# Side-chain preferences of a minibinder against a rubrerythrin domain

A helical surface that mixes hydrophobic side chains with charged ones poses a double problem: a binder must cover the nonpolar patches closely while leaving nearby charges paired or exposed to water. The surface here belongs to a rubrerythrin diiron-binding domain-containing protein from Magnetospirillum, and its partner is a 63-residue minibinder. All structures and outcomes below are predictions from models, untested by experiment.

Target sequence: MTELAHFLAHALALENQASQRYGELARHLDLVGNHDTAALFGKMADFSRMHADEINTIAKPHAPLPVLQPWQYEWTTPEPPEVGDSSLVGTTTSVRQALGLAIANERRGWEYYNHIAVTATDGETRRLARTFATEEAEHVLTLERWLTALRPNIV

Starting binder sequence: MTREEAMEIVNEALESPEYQELLSKAKKITSDDEESVAKRVRMYDELKLMFQKAAAKAVALLN

A model of the two together, with the target as the first chain:
Amino acid sequence: MTELAHFLAHALALENQASQRYGELARHLDLVGNHDTAALFGKMADFSRMHADEINTIAKPHAPLPVLQPWQYEWTTPEPPEVGDSSLVGTTTSVRQALGLAIANERRGWEYYNHIAVTATDGETRRLARTFATEEAEHVLTLERWLTALRPNIV
Amino acid sequence: MTREEAMEIVNEALESPEYQELLSKAKKITSDDEESVAKRVRMYDELKLMFQKAAAKAVALLN
């Protein structure tokens, strides 16, 4: 099994899981009546899916990829907020929790990609990992700015 | 500012010439070699960043 094949399998799992998680967040935000923020997270799911599609394209010559176990790529993530009394669940609180999850996911992806960019011996693997790490770092910063822009929930 | 007005900022960004031209350029890269795929990934990532910046601006104006 090549370094590249293992990297592509891990990257694909991260992006597929991110897309699934963003979709779940969007659904929960819809259920609590925050349809506008739900649409934002639906778009985040779309971007993760687009990345997964490109990874699958690179992966075609290396198929079948190794099957990773969940603990090899999953990160600890908070559960999405439970659906409760929607009039009492502040949209800012639900959005803050969703952004915290998104930041954790993007940061975990960055940590993995950066680690491979530094440690990989295969040149193609290093180049892809460096590209993905650089992009994830910018996404983490932008999500953190989004979180900072939210009004604090004083409760 | 209403929530609808704030969300229009995001919609305007996604409909902007800058966003649409970059999306079109990414779709025109049809080769599947490593260099072409990496280029599409970078372009889709720039689109994602444009979206995230607009979303952050929209949320800031709601406050």

The binder meets the target mainly through its third helix. Each mutant is made from, and compared with, the working design, meaning the best sequence up to that point.

## The loop and the middle of the third helix

D32T gives a poorer predicted binder. In the loop before the third helix, binder Asp32 rests against target Thr57, which threonine hardly reaches. The looser contact may explain the result, even though binder Arg3 gains a salt bridge to target Asp36.

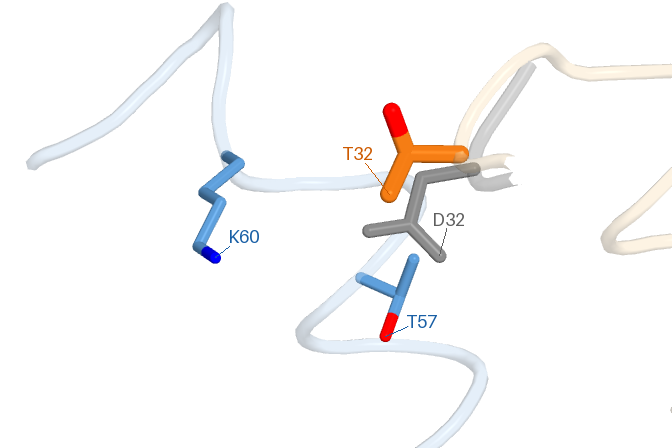
D32T near target Thr57 and Lys60, with the old side chain in gray, the new one in orange and target residues in blue. These views use one predicted model apiece and draw its polar contacts as dashes; some don't hold up in repeat predictions, and the text doesn't count them.

K48R is computed to be strongly favorable and enters the working design. Midway along the helix, binder Lys48 lies against target Met44, Phe47 and His139, hydrogen-bonds to His139 and pairs with target Glu106. Arginine keeps the salt bridge and the packing on Phe47 and His139, and now hydrogen-bonds to target Tyr22. Its flat guanidinium group probably suits a site offering both aromatic rings and polar partners.

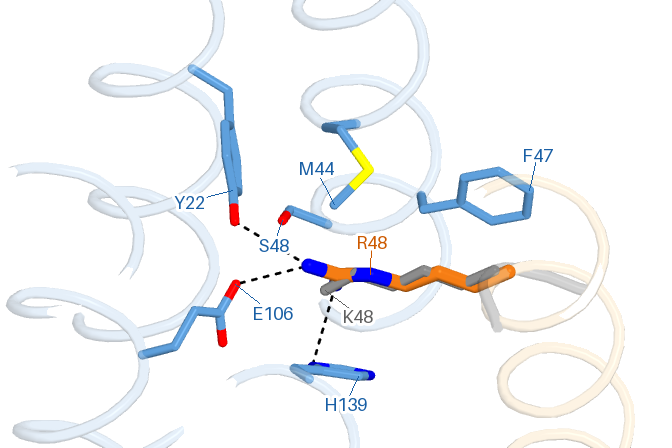
K48R among target Tyr22, Met44, Phe47, Glu106 and His139.

## The early turns of the third helix

E34K is computed to be unfavorable. Binder Glu34 sits close to the like-charged target Glu124 but forms a salt bridge with target Arg127. Lysine gives up that bridge and only grazes Glu124, so the charge reversal appears to sacrifice one pairing without establishing another.

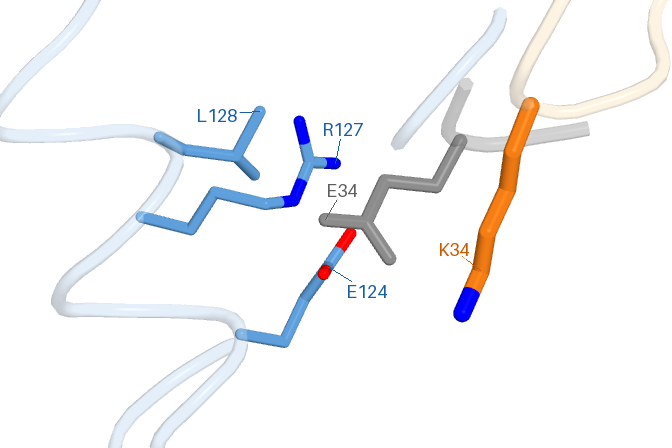
E34K beside target Glu124, Arg127 and Leu128.

The V37M mutant is a much poorer predicted binder. Binder Val37 fits against target Glu54, Thr57 and Ile58, whereas the mutant cannot be placed reliably on the target. Methionine may be too long for this space, although there are no dependable new contacts to confirm that.

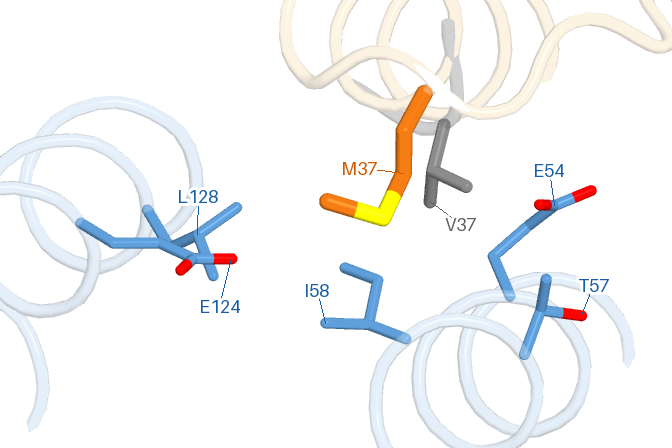
V37M, overlaid on the earlier design's pose, with target Glu54, Thr57 and Ile58.

Reversing the charge with D45K is computed to be strongly unfavorable. Binder Asp45 lies near the acidic target Glu135 and Glu138, but it also hydrogen-bonds to target His139. Lysine retains only packing against Glu135, and the bond from binder Arg48 to target Tyr22 disappears too. A specific hydrogen bond seems to matter more here than relief of charge repulsion.

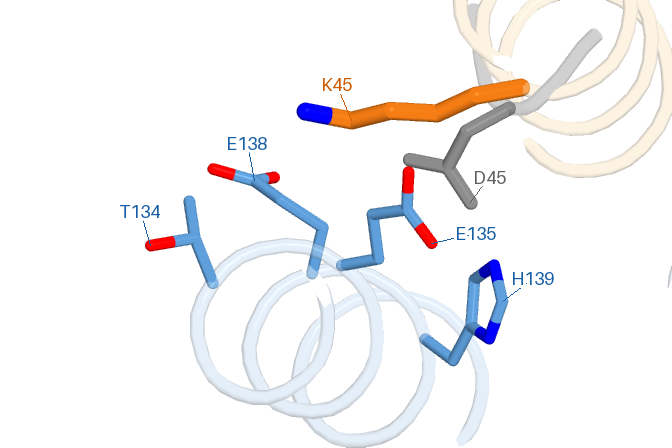
D45K with target Glu135, Glu138 and His139.

## The surface around target Met44, Phe47 and Trp146

Q52M yields a better predicted binder and is carried forward with K48R. Binder Gln52 contacts target Met44 and Thr142, and its backbone hydrogen-bonds to target Trp146. Methionine preserves these interactions and also reaches target His139 and Leu143. A flexible, nonpolar chain plausibly fills this largely hydrophobic recess better than an amide, outweighing losses elsewhere that include the bridge from binder Glu34 to target Arg127.

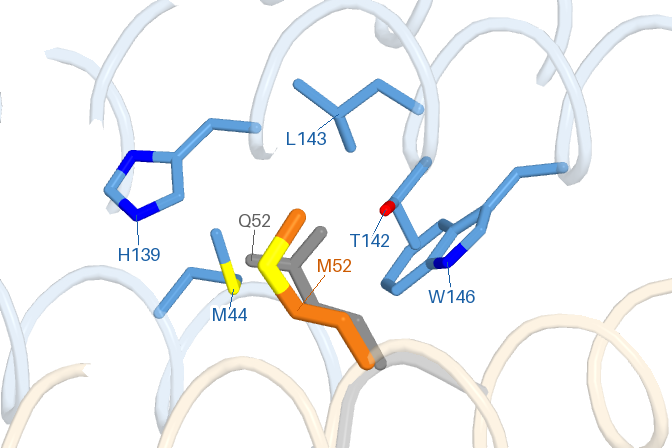
Q52M among target Met44, His139, Thr142, Leu143 and Trp146.

At the same position, M52F is computed to be highly unfavorable. Methionine's fit between target Met44 and Leu143 gives way to a complex with no trustworthy arrangement. The recess may be unable to accept a rigid ring.

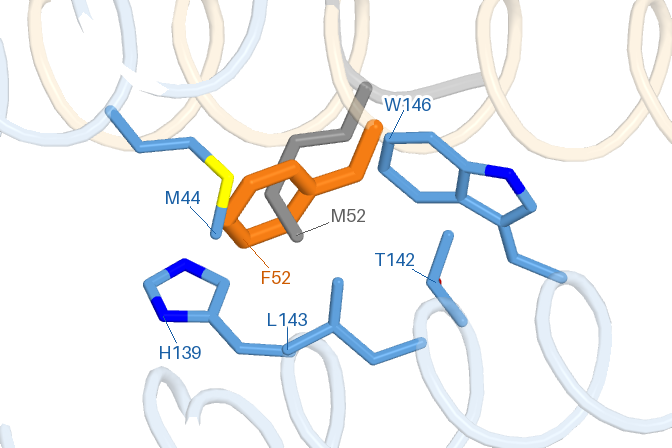
M52F with target Met44, His139, Leu143 and Trp146.

A55I makes a far poorer predicted binder. Binder Ala55 nestles against target Leu40 and Trp146, and with isoleucine the binder's placement becomes uncertain. The helices probably approach too closely here to admit a bulky, branched side chain.

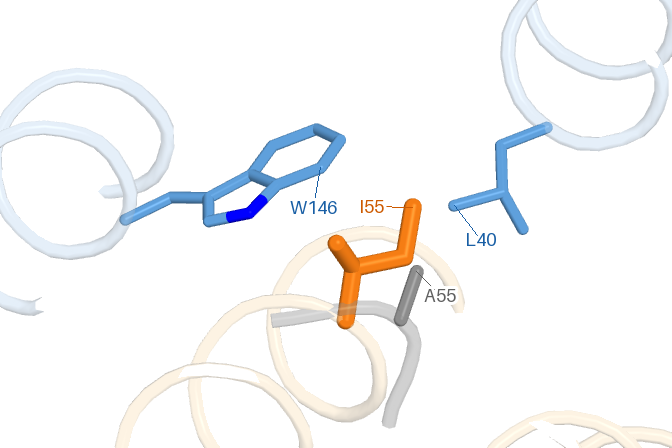
A55I next to target Leu40 and Trp146.

R48F is computed to be strongly unfavorable. In the working design, binder Arg48 lies against target Phe47 and His139, though its earlier links to Tyr22 and Glu106 are no longer evident. Phenylalanine keeps that packing and adds target Met44, while binder Met52 loses its own contact with Met44. The ring may therefore disturb a neighbor as well as remove a polar group.

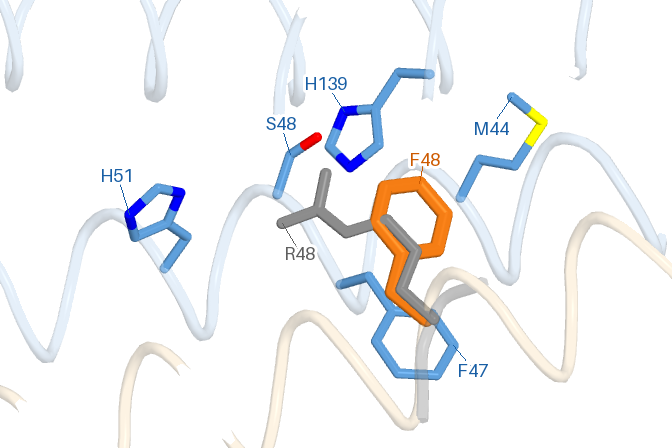
R48F with target Met44, Phe47, His51 and His139.

With R48L, the design is a poorer predicted binder. Leucine touches target Phe47 and His139, as arginine does, and also Met44. The added nonpolar contact apparently does not make up for the missing guanidinium group.

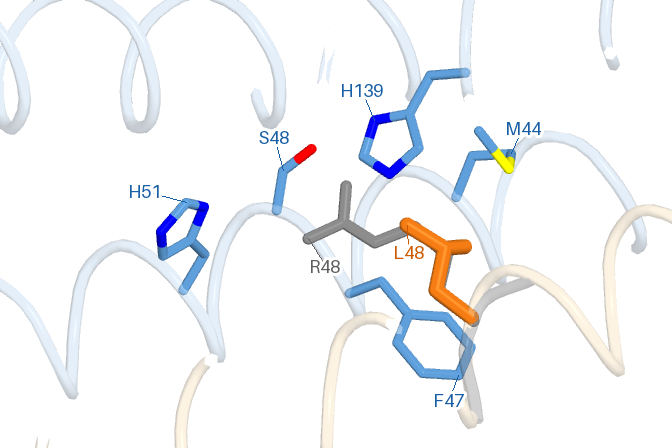
R48L beside target Met44, Phe47, His51 and His139.

F51L produces a much poorer predicted binder. Binder Phe51 spreads across target Leu40, Lys43, Met44 and Phe47, while the leucine mutant has no well-defined position on the target. The broad aromatic face is likely an anchor that a smaller hydrophobic group cannot replace.

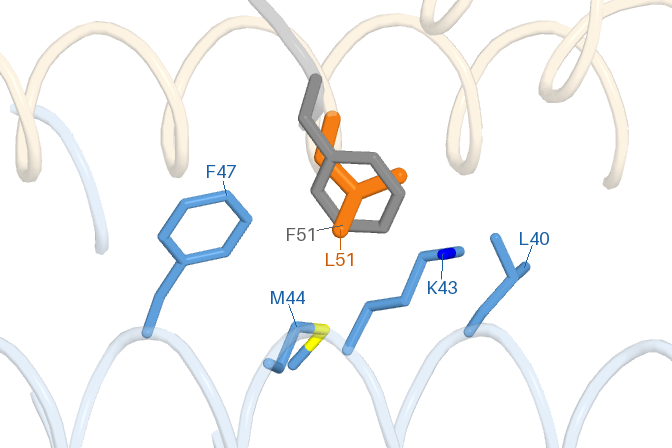
F51L against target Leu40, Lys43, Met44 and Phe47.

M52I is computed to be very unfavorable. Isoleucine meets the same target residues as methionine, namely Met44, His139, Thr142 and Leu143, but the backbone hydrogen bond to target Trp146 is lost. Binder Ala60 and Leu62 also part from target Ala149 and Asp36, respectively. Branching next to the backbone may shift how the end of the helix sits.

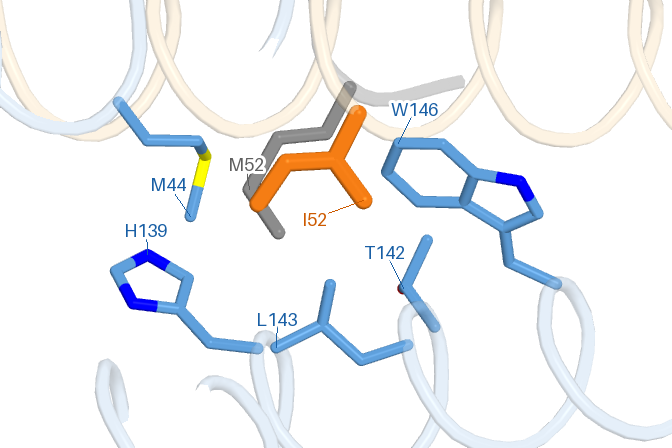
M52I among target Met44, His139, Thr142, Leu143 and Trp146.

The R48M mutant is a poorer predicted binder. Methionine retains arginine's packing on target Phe47 and His139 and picks up Met44. It offers a long, flexible chain without the charged tip, which again suggests that the tip contributes, although the local contacts do not show how.

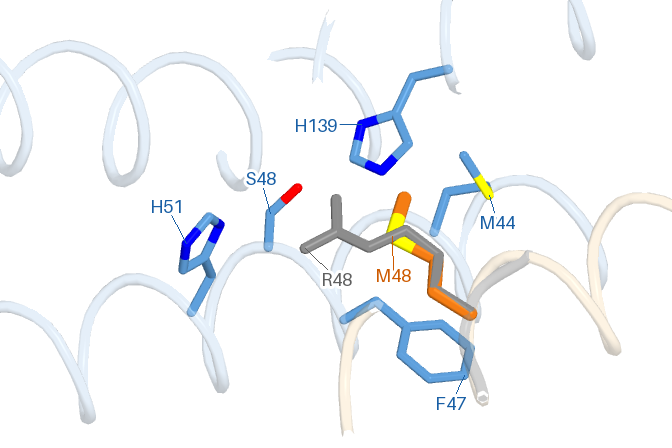
R48M with target Met44, Phe47, His51 and His139.

## The ends and center of the binding helix

Together, E34L and R40Q are computed to be strongly unfavorable. Binder Leu34 replaces a like-charge approach to target Glu124 with packing on Glu124 and Leu128. Binder Gln40 still touches target Glu54 but lacks arginine's salt bridge to it. That missing bridge is a plausible cause, but the effects of the two mutations cannot be separated.

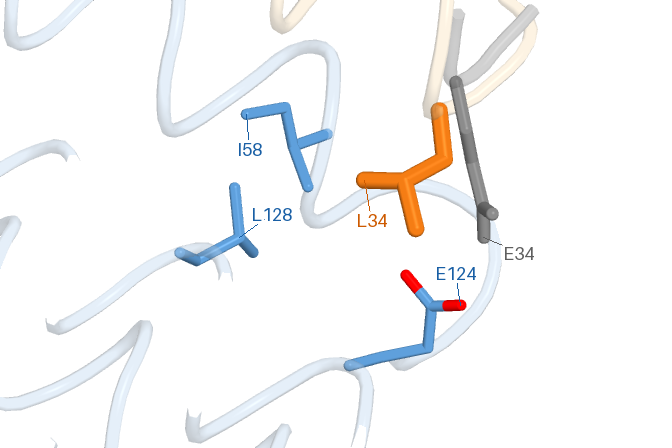
E34L near target Ile58, Glu124 and Leu128.

A58E results in a far poorer predicted binder. Late in the third helix, binder Ala58 only brushes target Leu40, and glutamate finds no consistent partner on the target. These contacts do not explain so large an effect.

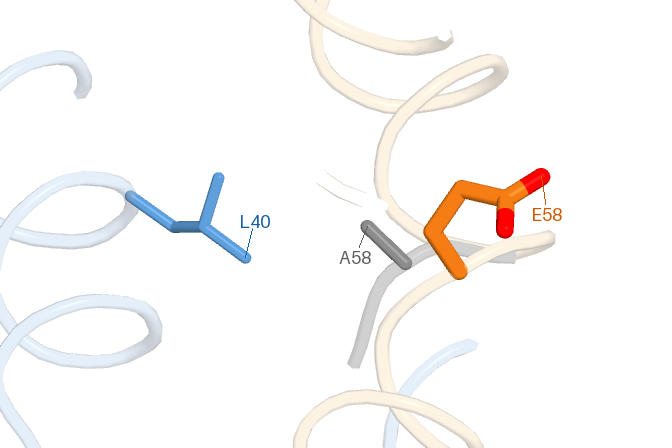
A58E near target Leu40.

A60R leaves predicted binding essentially unchanged and is not retained. Near the binder's C-terminus, alanine and arginine both rest on target Ala149. The extra length and charge presumably extend into solvent.

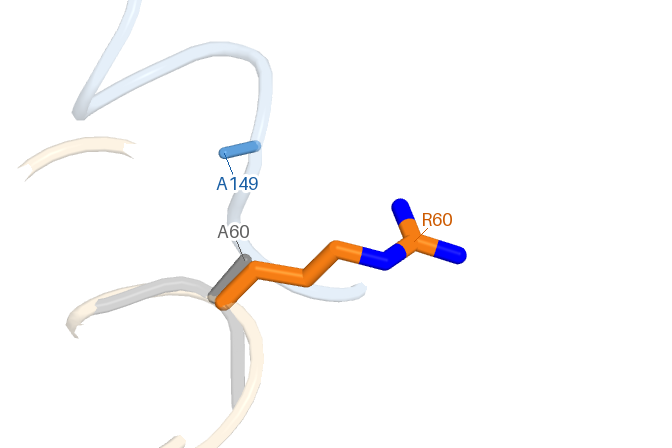
A60R beside target Ala149.

Combining M52Y with A55G gives a much poorer predicted binder. Binder Tyr52 keeps methionine's packing partners but loses the backbone hydrogen bond to target Trp146. Binder Gly55 lacks alanine's contact with target Leu40 and scarcely meets Trp146. A poorly tolerated ring would agree with M52F, but removing the methyl group could also contribute.

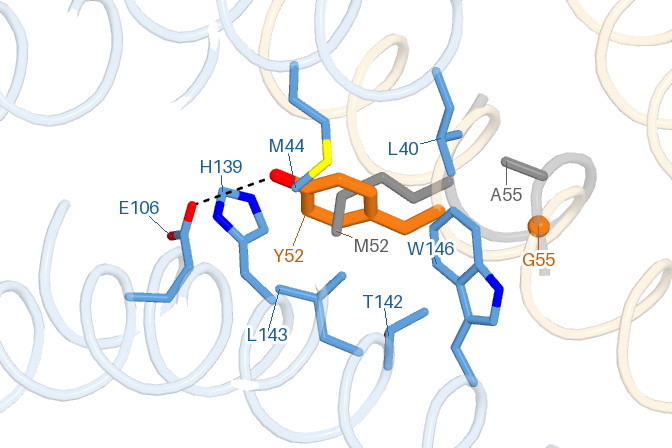
M52Y and A55G with target Leu40, Met44, His139, Leu143 and Trp146.

The pair E34F and A56G is computed to be favorable, and both join the working design. Binder Phe34 removes the negative charge beside target Glu124 and lies across target Ile58, Glu124 and Leu128, while binder Glu35 gains a salt bridge to target Arg127. Binder Gly56 gives up most of alanine's contact with target Trp146. The new aromatic packing may outweigh that loss, but neither mutation is examined alone.

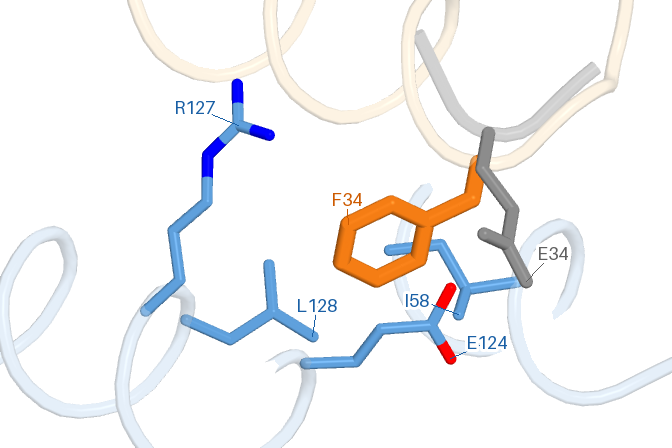
E34F with target Ile58, Glu124, Arg127 and Leu128.

R48P is computed to be unfavorable. Binder Arg48 at this stage contacts target Phe47 and His139 and hydrogen-bonds to the Phe47 backbone. Proline keeps only the packing on Phe47, and binder Asp45 loses its hydrogen bond to His139. These losses probably account for the result, perhaps together with proline's tendency to distort a helix.

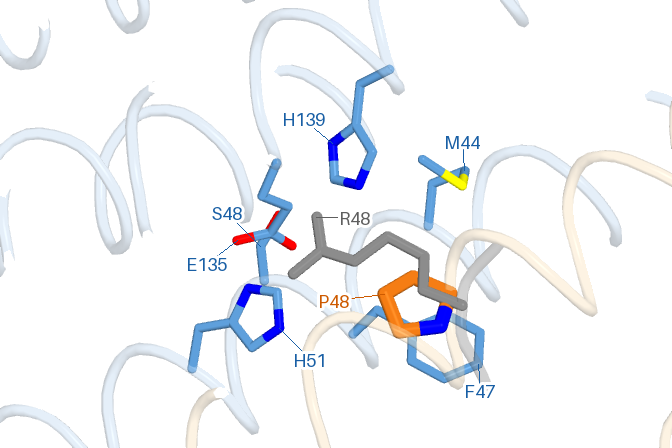
R48P among target Met44, Phe47, His51, Glu135 and His139.

## The interface as a whole

The best design carries E34F, K48R, Q52M and A56G. It is a far better predicted binder than the starting sequence, and its interface is modelled with confidence.

Final binder sequence: MTREEAMEIVNEALESPEYQELLSKAKKITSDDFESVAKRVRMYDELRLMFMKAAGKAVALLN

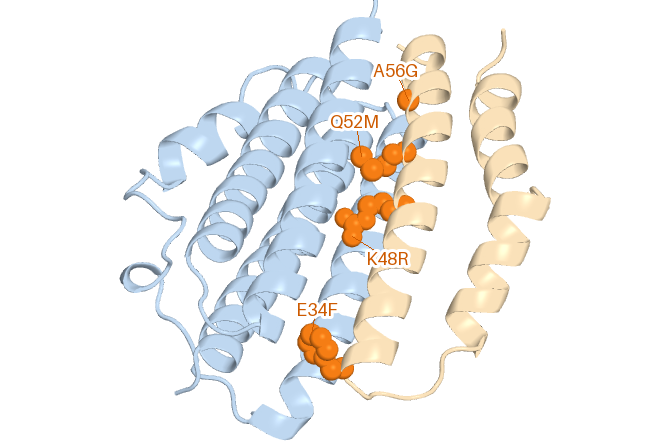
The final complex, with the target in pale blue, the binder in pale orange and side chains that differ from the start as orange spheres.

The predictions favor a binding helix whose nonpolar side chains are closely matched in shape to the target. On the binder, this means a compact valine at 37, a broad phenylalanine at 51, a flexible, unbranched methionine at 52 and a small alanine at 55. Phenylalanine at 34, against target Ile58 and Leu128, is favored in combination with glycine at 56.

Among the binder's polar positions, the predictions favor arginine at 48 over lysine and every nonpolar replacement tried, and aspartate over lysine at 45, next to target His139. The salt bridge from binder Arg40 to target Glu54 also appears worth keeping, though that evidence comes from a double mutant. Binder Asp32 and Ala58 fare better than their replacements, while position 60 accepts arginine without benefit.

The models argue against extra bulk at binder positions 37 and 55, a ring or a branch near the backbone at 52, and a smaller side chain at 51. They also disfavor placing lysine at 34 or 45, where nearby target glutamates make a positive charge look attractive but an existing polar interaction is lost.